The target is a tRNA-binding protein from Commensalibacter.

Target sequence: MANPSPSFSFDIRAGTIIDATANSSLGSYLLKVNFGSIIGIRTCVLHTAPHIRAESLLEKHVCAIINFPEYKKNIKTLNTILLCMPDTHGHYVPIQPDHCIPNGGSLFS

Starting minibinder sequence: DLLPGLKVNFEGKNLDLSEYGMTEKMIKNLRVALAQIPDPKDRKKAERLIRRLLRMIASGKYSKKEIKRQQEKIGEAIMEALANQ

The predicted pose of the binder on its target:
């Protein structure tokens, strides 16, 4: 990926959840997401319903912004943000790519 | 819709955002990021900054450096909004 020129250049990539561990916070998971051999495995937080089982998250295809903190020195230390939509109860559900995209592939070509 | 693509009709003026280093992919990714902001107030703030960017470009009174700084403000607003969860 070439160095982005405009400062709001968000790099959104597809990945696969390979691990999910309950966070100490209620309704949160610490996810490990495989974005391929170049980007590697990243840790993401998912805030979702507390009854959601880790098993149901494994192998899901997800999208994330991978180029935080490259753009901000004052942003909290999140470096990979999972893209989600709230359901009717306010719990976040991960956005899945429209079609099968290899790990590390860009959301838009 | 403030940013339908690289070619934008803003208040009757046709703008070409590619002249400022933007690509279709950047616009699509920005729109996805903007839609992910959970707090409506934060989302509206980012939208106001985007509208200001378009107004700055349409006026023709701002340098490319000033336009780039406005782009930075938009990115900062969106990233802060996404980090507040």
């Amino acid at each position: 990926m070439a160095n982005p020129s405009p400062s709001f250049s968000f790099d959104i990539r597809a990945g696969t959840i390979i691990d999910a561990t309950a966070n100490s916070s209620l309704g949160s998971y610490l996810l490990k997401v495989n974005f391929g051999s170049i980007i590697g495995i990243r840790t993401c937080v998912l805030h979702t319903a507390p009854h959601i089982r880790a098993e149901s998250l494994l192998e899901k295809h997800v999208c994330a912004i991978i180029n935080f903190p490259e753009y901000k020195k004052n942003i909290k230390t999140l470096n990979t943000i999972l893209l989600c939509m709230p359901d009717t109860h306010g719990h976040y559900v991960p956005i899945q790519p429209d079609h099968c995209i290899p790990n590390g592939g860009s959301l838009f070509s | 819709d403030l940013l339908p693509g690289l070619k934008v009709n803003f208040e009757g003026k046709n703008l070409d955002l590619s002249e400022y280093g933007m690509t279709e992919k950047m616009i699509k990714n920005l729109r996805v990021a903007l839609a992910q902001i959970p707090d409506p107030k934060d989302r509206k703030k980012a939208e106001r900054l985007i509208r200001r960017l378009l107004r700055m470009i349409a006026s023709g009174k701002y340098s490319k450096k000033e336009i780039k700084r406005q782009q930075e403000k938009i990115g900062e607003a969106i990233m802060e909004a996404l980090a507040n969860q």

Nothing here has been tested at the bench: the structures and all effects on binding are a model's predictions.

## Round 1: E76Q

We begin on the binder's third helix with E76Q, which trades a negative charge for a neutral amide. Glu76 makes a backbone hydrogen bond to the target's Lys72.

The modelled interface is about as good as before, so the starting sequence remains our working design. Gln76 finds no lasting partner, while the backbone of binder Gln85 gains a hydrogen bond to target Lys73. Perhaps loss and gain cancel.

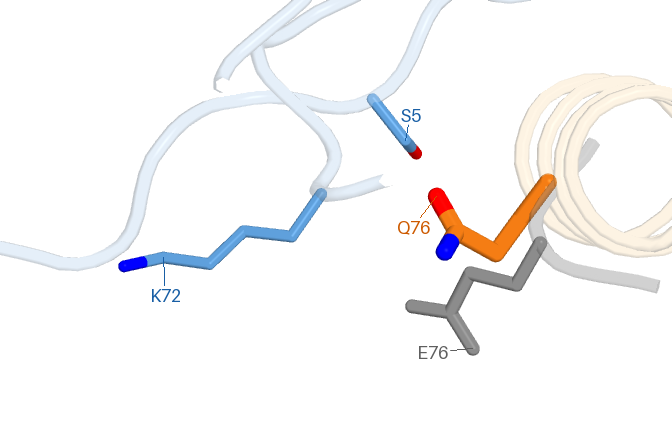
E76Q near target Ser5 and Lys72, with the old side chain in gray, the new one in orange and target residues in blue. Here and below, any dashes link polar atoms that lie close in one sampled model; the text goes by what most predictions agree on, which may be fewer bonds.

## Round 2: M26A and Q36H

Now take two replacements in the first helix, M26A and Q36H. Met26 only grazes target Ser9, whereas Gln36 lies against target Leu83 and hydrogen-bonds to the backbone of Cys84.

Predicted binding hardly moves, and neither replacement is kept. Ala26 makes no stable contact, His36 rests on target Met85 and Ile95, and binder Pro38 meets target Tyr92. The new packing may simply repay what the glutamine provided.

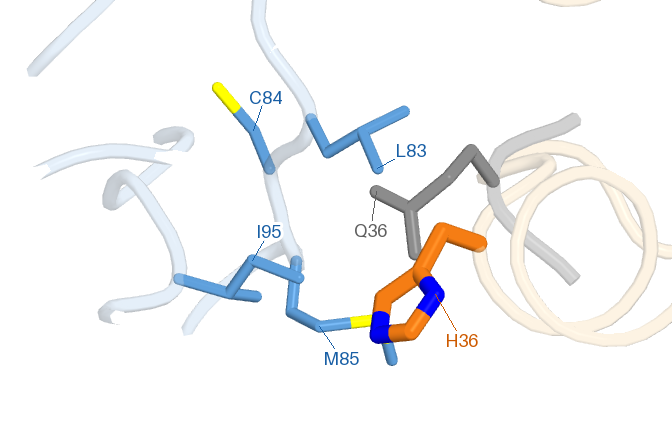
Q36H with target Leu83, Cys84, Met85 and Ile95.

## Round 3: M79R

Met79, in the third helix, sits against the target's aromatic Phe10, Phe68 and Tyr71. M79R puts a long, positively charged side chain there.

The modelled interface improves greatly, and this becomes the working design. Arg79 hydrogen-bonds to the target backbone at Ser7, Ser9 and Asn67, and packs against Ser7, Phe10, Phe68 and Pro69. The binder also shifts, bringing its Met26 and Gln71 onto target Pro4 and its Lys64 onto target Ala2. Arginine probably suits this spot because its hydrocarbon stem can lie along rings, as methionine does, while its tip donates hydrogen bonds to backbone carbonyls.

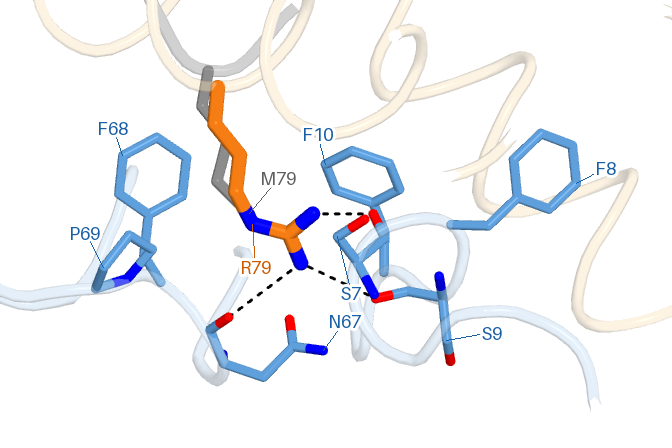
M79R among target Ser7, Phe8, Ser9, Phe10, Asn67, Phe68 and Pro69.

## Round 4: A83I

One helical turn along, Ala83 touches target Phe68 and Tyr71. A83I offers those rings a larger hydrophobic group.

The result is an equally good predicted binder, and we keep alanine. Ile83 touches the same rings, so its extra bulk apparently reaches nothing new.

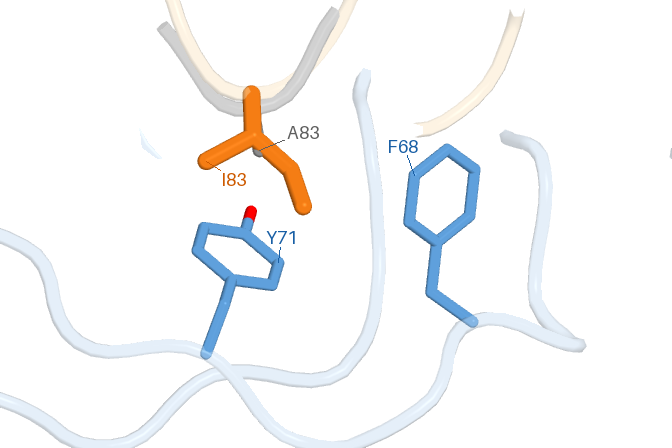
A83I beside target Phe68 and Tyr71.

## Round 5: E19N

E19N shortens and neutralizes a binder loop residue, Glu19, that just brushes the target's Met1.

The modelled interface holds level, and Glu19 stays. Asn19 brushes Met1 just as lightly, which suggests that this peripheral contact contributes little.

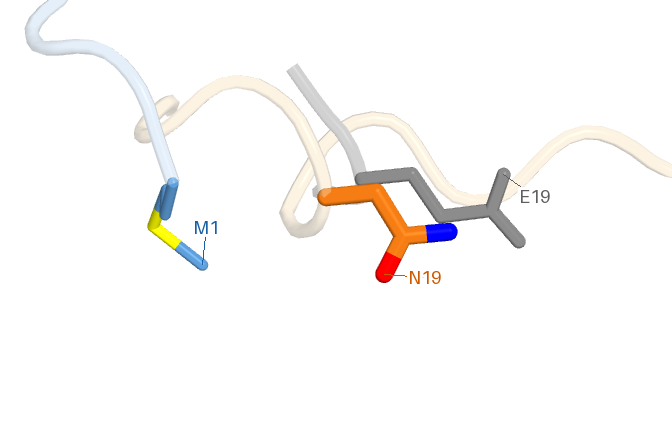
E19N beside target Met1.

## Round 6: L30I and E72I

Leu30, in the first helix, nestles against target Phe8 and Phe10, and Glu72, in the third, against target Ser5. L30I and E72I turn both into isoleucine.

This is a poorer predicted binder, and we drop it. Ile30 still meets both rings, but Ile72 only skims target Ser7, and binder Met26, Lys64 and Lys68 lose their packing on the target's N-terminal stretch. That loosening may be the cost, though either replacement could cause it.

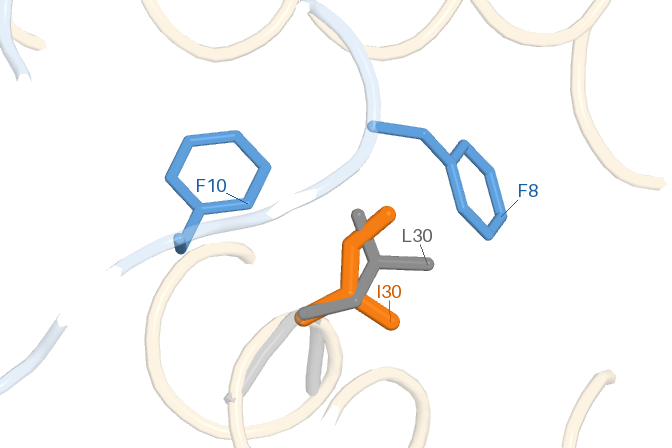
L30I against target Phe8 and Phe10.

## Round 7: Y20A and L82M

Y20A removes a loop tyrosine that lightly touches target Ala2 and Pro4. With it comes L82M, at a third-helix leucine resting on target Phe68.

The modelled interface deteriorates sharply, so the working design stands. The variant cannot be placed reliably on the target, leaving no new contacts to read. Tyr20 might support the binder's own fold, or flexible methionine might fit less snugly than leucine.

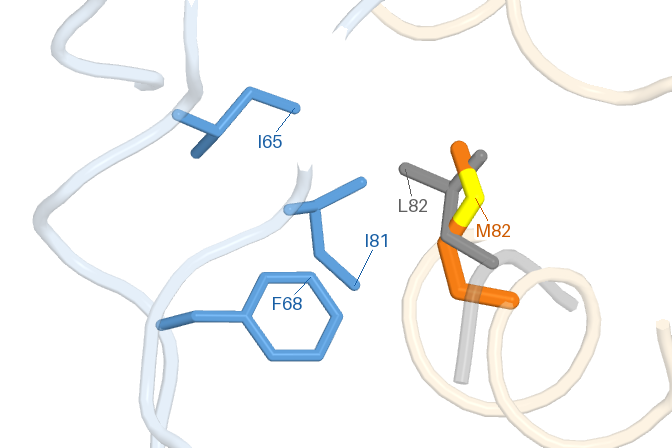
L82M, overlaid on the working design's pose, with target Ile65, Phe68 and Ile81.

## Round 8: N29F

Asn29, in the first helix, hydrogen-bonds to the backbone of target Phe10 and packs against Phe10 and Ile12. What happens with an aromatic ring here, N29F?

We get a much poorer predicted binder, with no dependable docking position, and discard it. Phenylalanine's side chain cannot make that hydrogen bond, and it may also be too bulky so near the target's backbone.

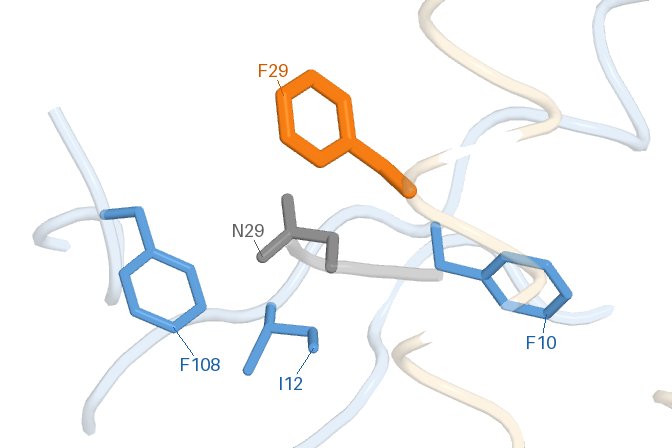
N29F, overlaid on the working design's pose, with target Phe10, Ile12 and Phe108.

## Round 9: G21W and V32Y

G21W and V32Y both add large rings. Gly21, in a loop, grazes target Ala2 and Pro4, while Val32, in the first helix, sits against target Ile12 and Phe108.

The modelled interface deteriorates severely, and neither is carried forward. No trustworthy arrangement of the complex emerges. Tyrosine may overfill the valine's space, or the loop may need glycine's flexibility; this pair cannot tell us which.

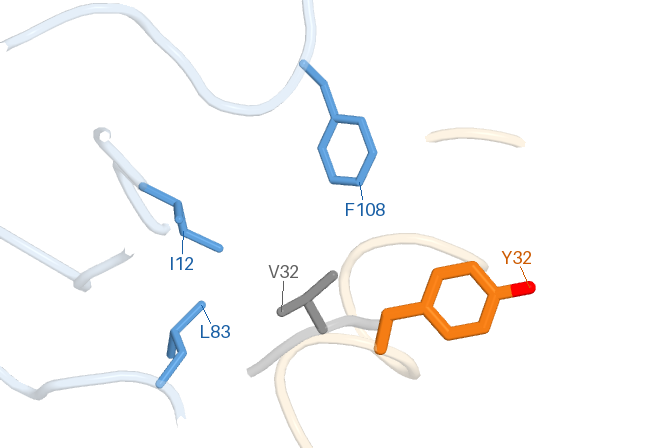
V32Y, overlaid on the working design's pose, with target Ile12, Leu83 and Phe108.

## Round 10: Y20V and Q71K

Y20V revisits the tyrosine that skims target Ala2 and Pro4. Q71K replaces a third-helix glutamine that contacts target Pro4 and Phe8 and hydrogen-bonds to the backbone of Ser5.

The pair makes a poorer predicted binder and is set aside. Val20 has no regular partner, and Lys71 retains only Phe8. Binder Met26, Leu53 and Lys64 also lose contacts, although Arg79 gains a hydrogen bond to target Asn67. A looser hold on the target's N-terminal region is a plausible cause.

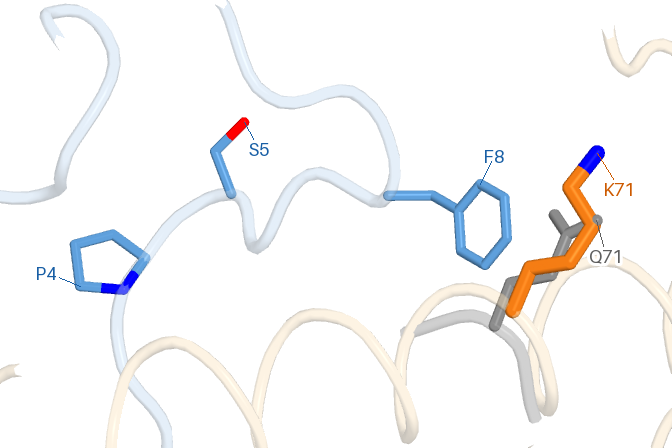
Q71K with target Pro4, Ser5 and Phe8.

## Round 11: N29E and P38A

N29E puts a longer, acidic side chain where Asn29 contacts target Phe10 and Ile12 and bonds to the Phe10 backbone. P38A changes a loop proline with no consistent target contact.

The modelled interface improves, and both replacements join Arg79 in the working design. Glu29 hydrogen-bonds to the backbone of Ile12 and extends its packing to target Phe108. Ala38 just reaches target Tyr92, while binder Met26 and Lys64 give up some contacts. Glutamate's reach may outweigh repulsion from the target's nearby Asp11, but removing the proline could also help by relaxing the loop.

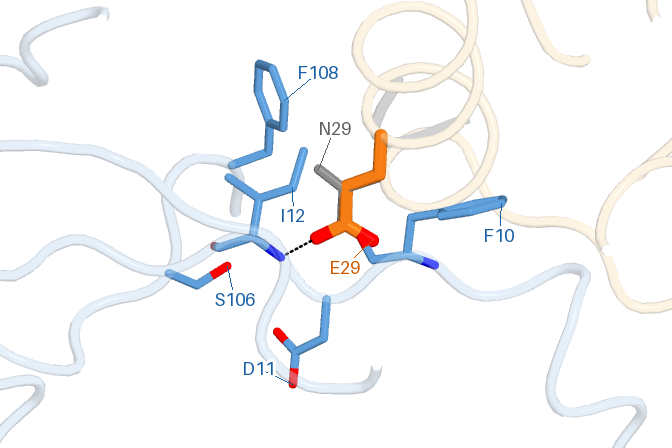
N29E among target Phe10, Asp11, Ile12, Ser106 and Phe108.

## Round 12: K25F

Lys25, in the first helix, hydrogen-bonds to target Ser106 and lies along Phe108 and Ser109. K25F exchanges it for a nonpolar ring.

The variant is a far poorer predicted binder, so lysine stays. Phe25 keeps the packing partners but loses the hydrogen bond, and binder Gln85 lets go of target Lys73. Packing alone seems no substitute for lysine's polar tip.

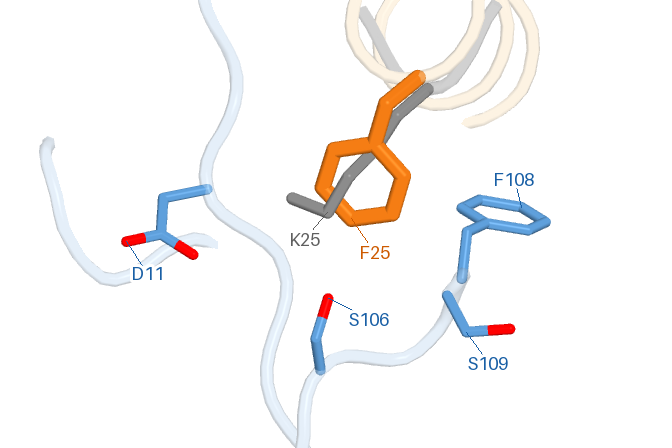
K25F with target Asp11, Ser106, Phe108 and Ser109.

## Round 13: L30Y

L30Y places tyrosine where Leu30 meets target Phe8 and Phe10.

Here the modelled interface deteriorates, and we retain leucine. Tyr30 touches the same rings, and binder Arg79 even gains a bond to the backbone of target Asn67, so the contacts don't explain the result. Possibly the hydroxyl is unwelcome in such greasy surroundings.

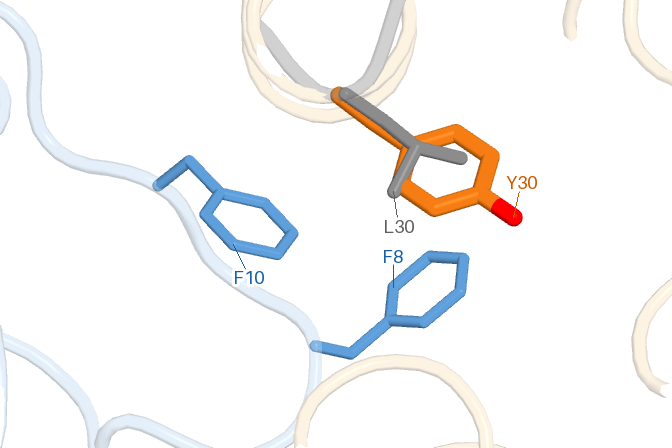
L30Y against target Phe8 and Phe10.

## Round 14: E29L and K68E

Glu29 packs against target Phe10, Ile12 and Phe108 and bonds to the Ile12 backbone, close to Asp11. E29L makes it hydrophobic, while K68E reverses the charge of a third-helix lysine that now has no stable partner.

The outcome is a poorer predicted binder, which we leave behind. Leu29 keeps the packing and adds target Leu107, Glu68 meets target Ser5, and binder Met26 and Gln71 gain contacts. But the bond to Ile12 goes, as do the contacts of binder Leu82 with target Phe68 and binder Gln85 with target Lys73. Those losses apparently weigh more.

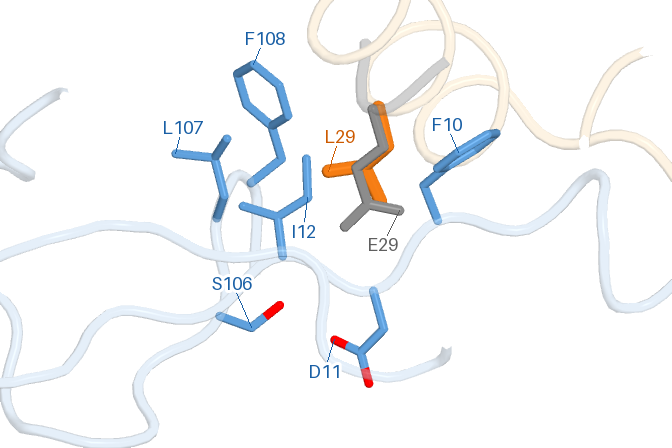
E29L among target Phe10, Asp11, Ile12, Ser106, Leu107 and Phe108.

## Round 15: L30F and R79E

L30F enlarges the leucine facing target Phe8 and Phe10. R79E reverses the charge of Arg79, which currently bonds to the target backbone at Pro6, Ser7 and Ser9 and leans on Phe10, Phe68 and Pro69.

The modelled interface comes out about even, and the working design is unchanged. Glu79 packs against Pro6, Phe68 and Pro69 without those hydrogen bonds. Phe30 contacts both its rings, and binder Leu3 reaches target Phe8. Better hydrophobic packing might offset a loss at position 79, but neither replacement is tested alone.

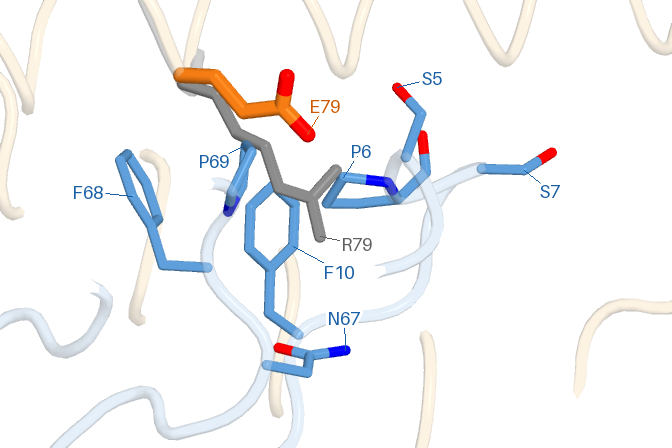
R79E among target Ser5, Pro6, Ser7, Phe10, Asn67, Phe68 and Pro69.

## Round 16: E29Q and G75L

E29Q neutralizes the glutamate that bonds to target Ile12 beside Asp11. G75L adds a side chain where the third helix passes lightly over target Ser7, Phe8 and Phe10.

We obtain a much poorer predicted binder and keep neither. Gln29 bonds to the Phe10 backbone and packs against that residue only, while Leu75 meets Phe8 and Phe10. Binder Lys25 loses its bond to target Ser106, and Arg79 loses its hold on target Ser9 and Phe10. Leucine may be wedging the surfaces apart, although glutamine could share the blame.

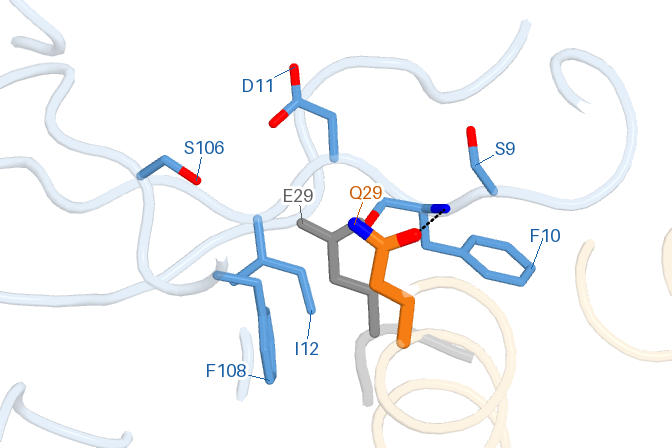
E29Q among target Ser9, Phe10, Asp11, Ile12, Ser106 and Phe108.

## Round 17: K28G and E29L

K28G removes a first-helix side chain lying on target Phe108, and E29L again replaces the glutamate bonded to the target's Ile12 backbone.

The modelled interface deteriorates badly, so both are dropped. Gly28 scarcely reaches Phe108, and Leu29 packs as glutamate did without the hydrogen bond. Binder Lys25 loses target Ser109, and Gln85 loses target Lys73. Glycine may compound these losses by destabilizing the helix.

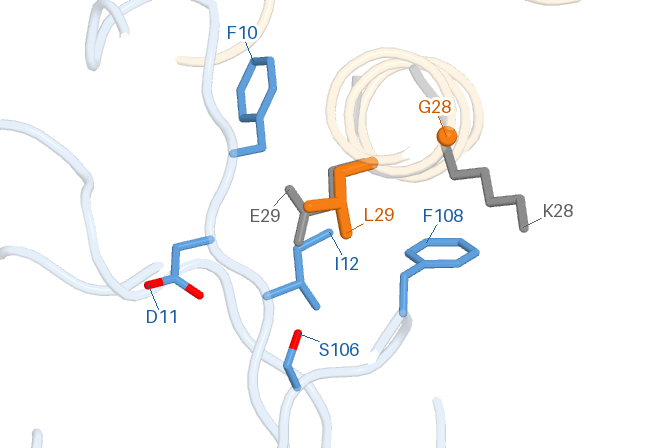
E29L and K28G with target Phe10, Asp11, Ile12, Ser106 and Phe108.

## Round 18: K28F and L82M

K28F and L82M each alter a contact with a target ring: Lys28 rests on Phe108, and Leu82 on Phe68.

Together they give a far poorer predicted binder, which is not kept. It docks differently, with Phe28 lacking any settled contact and Met82 against target Tyr71 and Ile81. Both rounds containing L82M fare badly, which casts suspicion on methionine without isolating it.

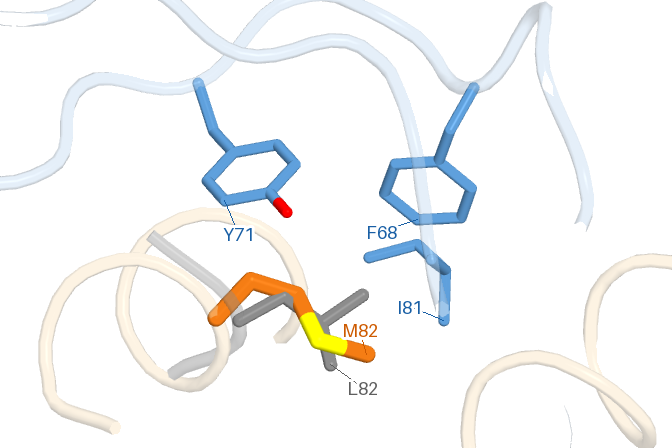
L82M, with the working design overlaid on the variant's pose, near target Phe68, Tyr71 and Ile81.

## Round 19: L30H and K68R

L30H brings a polar ring to the leucine's place against target Phe8 and Phe10. K68R replaces a lysine that has no persistent target contact.

The modelled interface deteriorates, and the working design stays. His30 still touches both rings. Arg68 bonds to the target backbone at Asn3 and Pro4 and packs against Pro4 and Ser5, and binder Met26 and Arg79 gain contacts too. However, Glu29 loses its bond to target Ile12. That loss, or burying a polar histidine, may outweigh the gains.

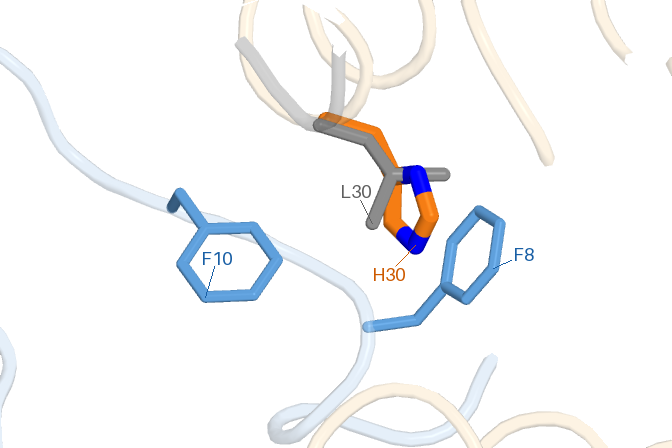
L30H against target Phe8 and Phe10.

## What this target wants

The best design overall comes from round 11. It carries M79R, N29E and P38A, and is a far better predicted binder than the start, with a confidently modelled interface.

Final sequence: DLLPGLKVNFEGKNLDLSEYGMTEKMIKELRVALAQIADPKDRKKAERLIRRLLRMIASGKYSKKEIKRQQEKIGEAIREALANQ

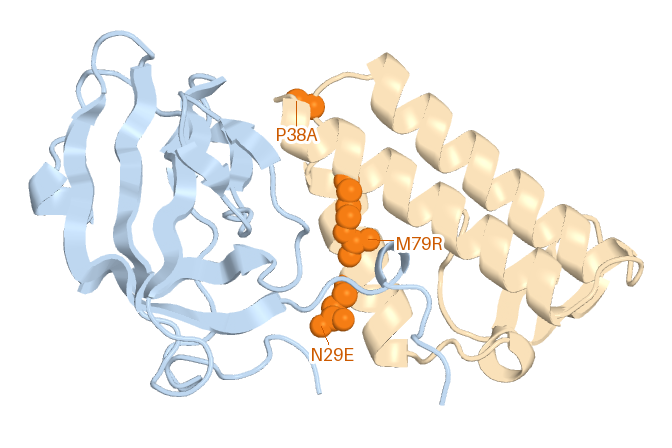
The final complex, with the target in pale blue, the binder in pale orange and side chains that differ from the start as orange spheres.

The predictions favor a binder whose first and third helices cover the target's hydrophobic side chains. Binder Met22, Met26, Leu30, Gln71 and Ile74 gather around target Phe8, and Leu30, Ala33 and Ile78 meet target Phe10. Binder Lys28 and Val32 cover target Phe108, while Leu82 and Ala83 cover target Phe68. At position 30, leucine serves well and phenylalanine may be tolerated, whereas variants with tyrosine, histidine or isoleucine fare worse, the last two alongside other replacements.

Around that core, the predictions favor long side chains that both pack and hydrogen-bond: Lys25 to target Ser106, Glu29 to the target backbone at Ile12, and Arg79 to the target backbone at Pro6, Ser7 and Ser9. Arginine at 79 is the only gain traced to a single replacement, though glutamate there breaks even when paired with Phe30.

The clearest thing to avoid is phenylalanine at binder position 25 or 29. Paired replacements also warn, less directly, against leucine at 29, glycine or phenylalanine at 28, bulk at 21, 32 or 75, trimming Tyr20, and methionine at 82. Extra contacts near the target's N-terminus do not ensure better predicted binding, so the predictions favor keeping the central packing and its hydrogen bonds intact first.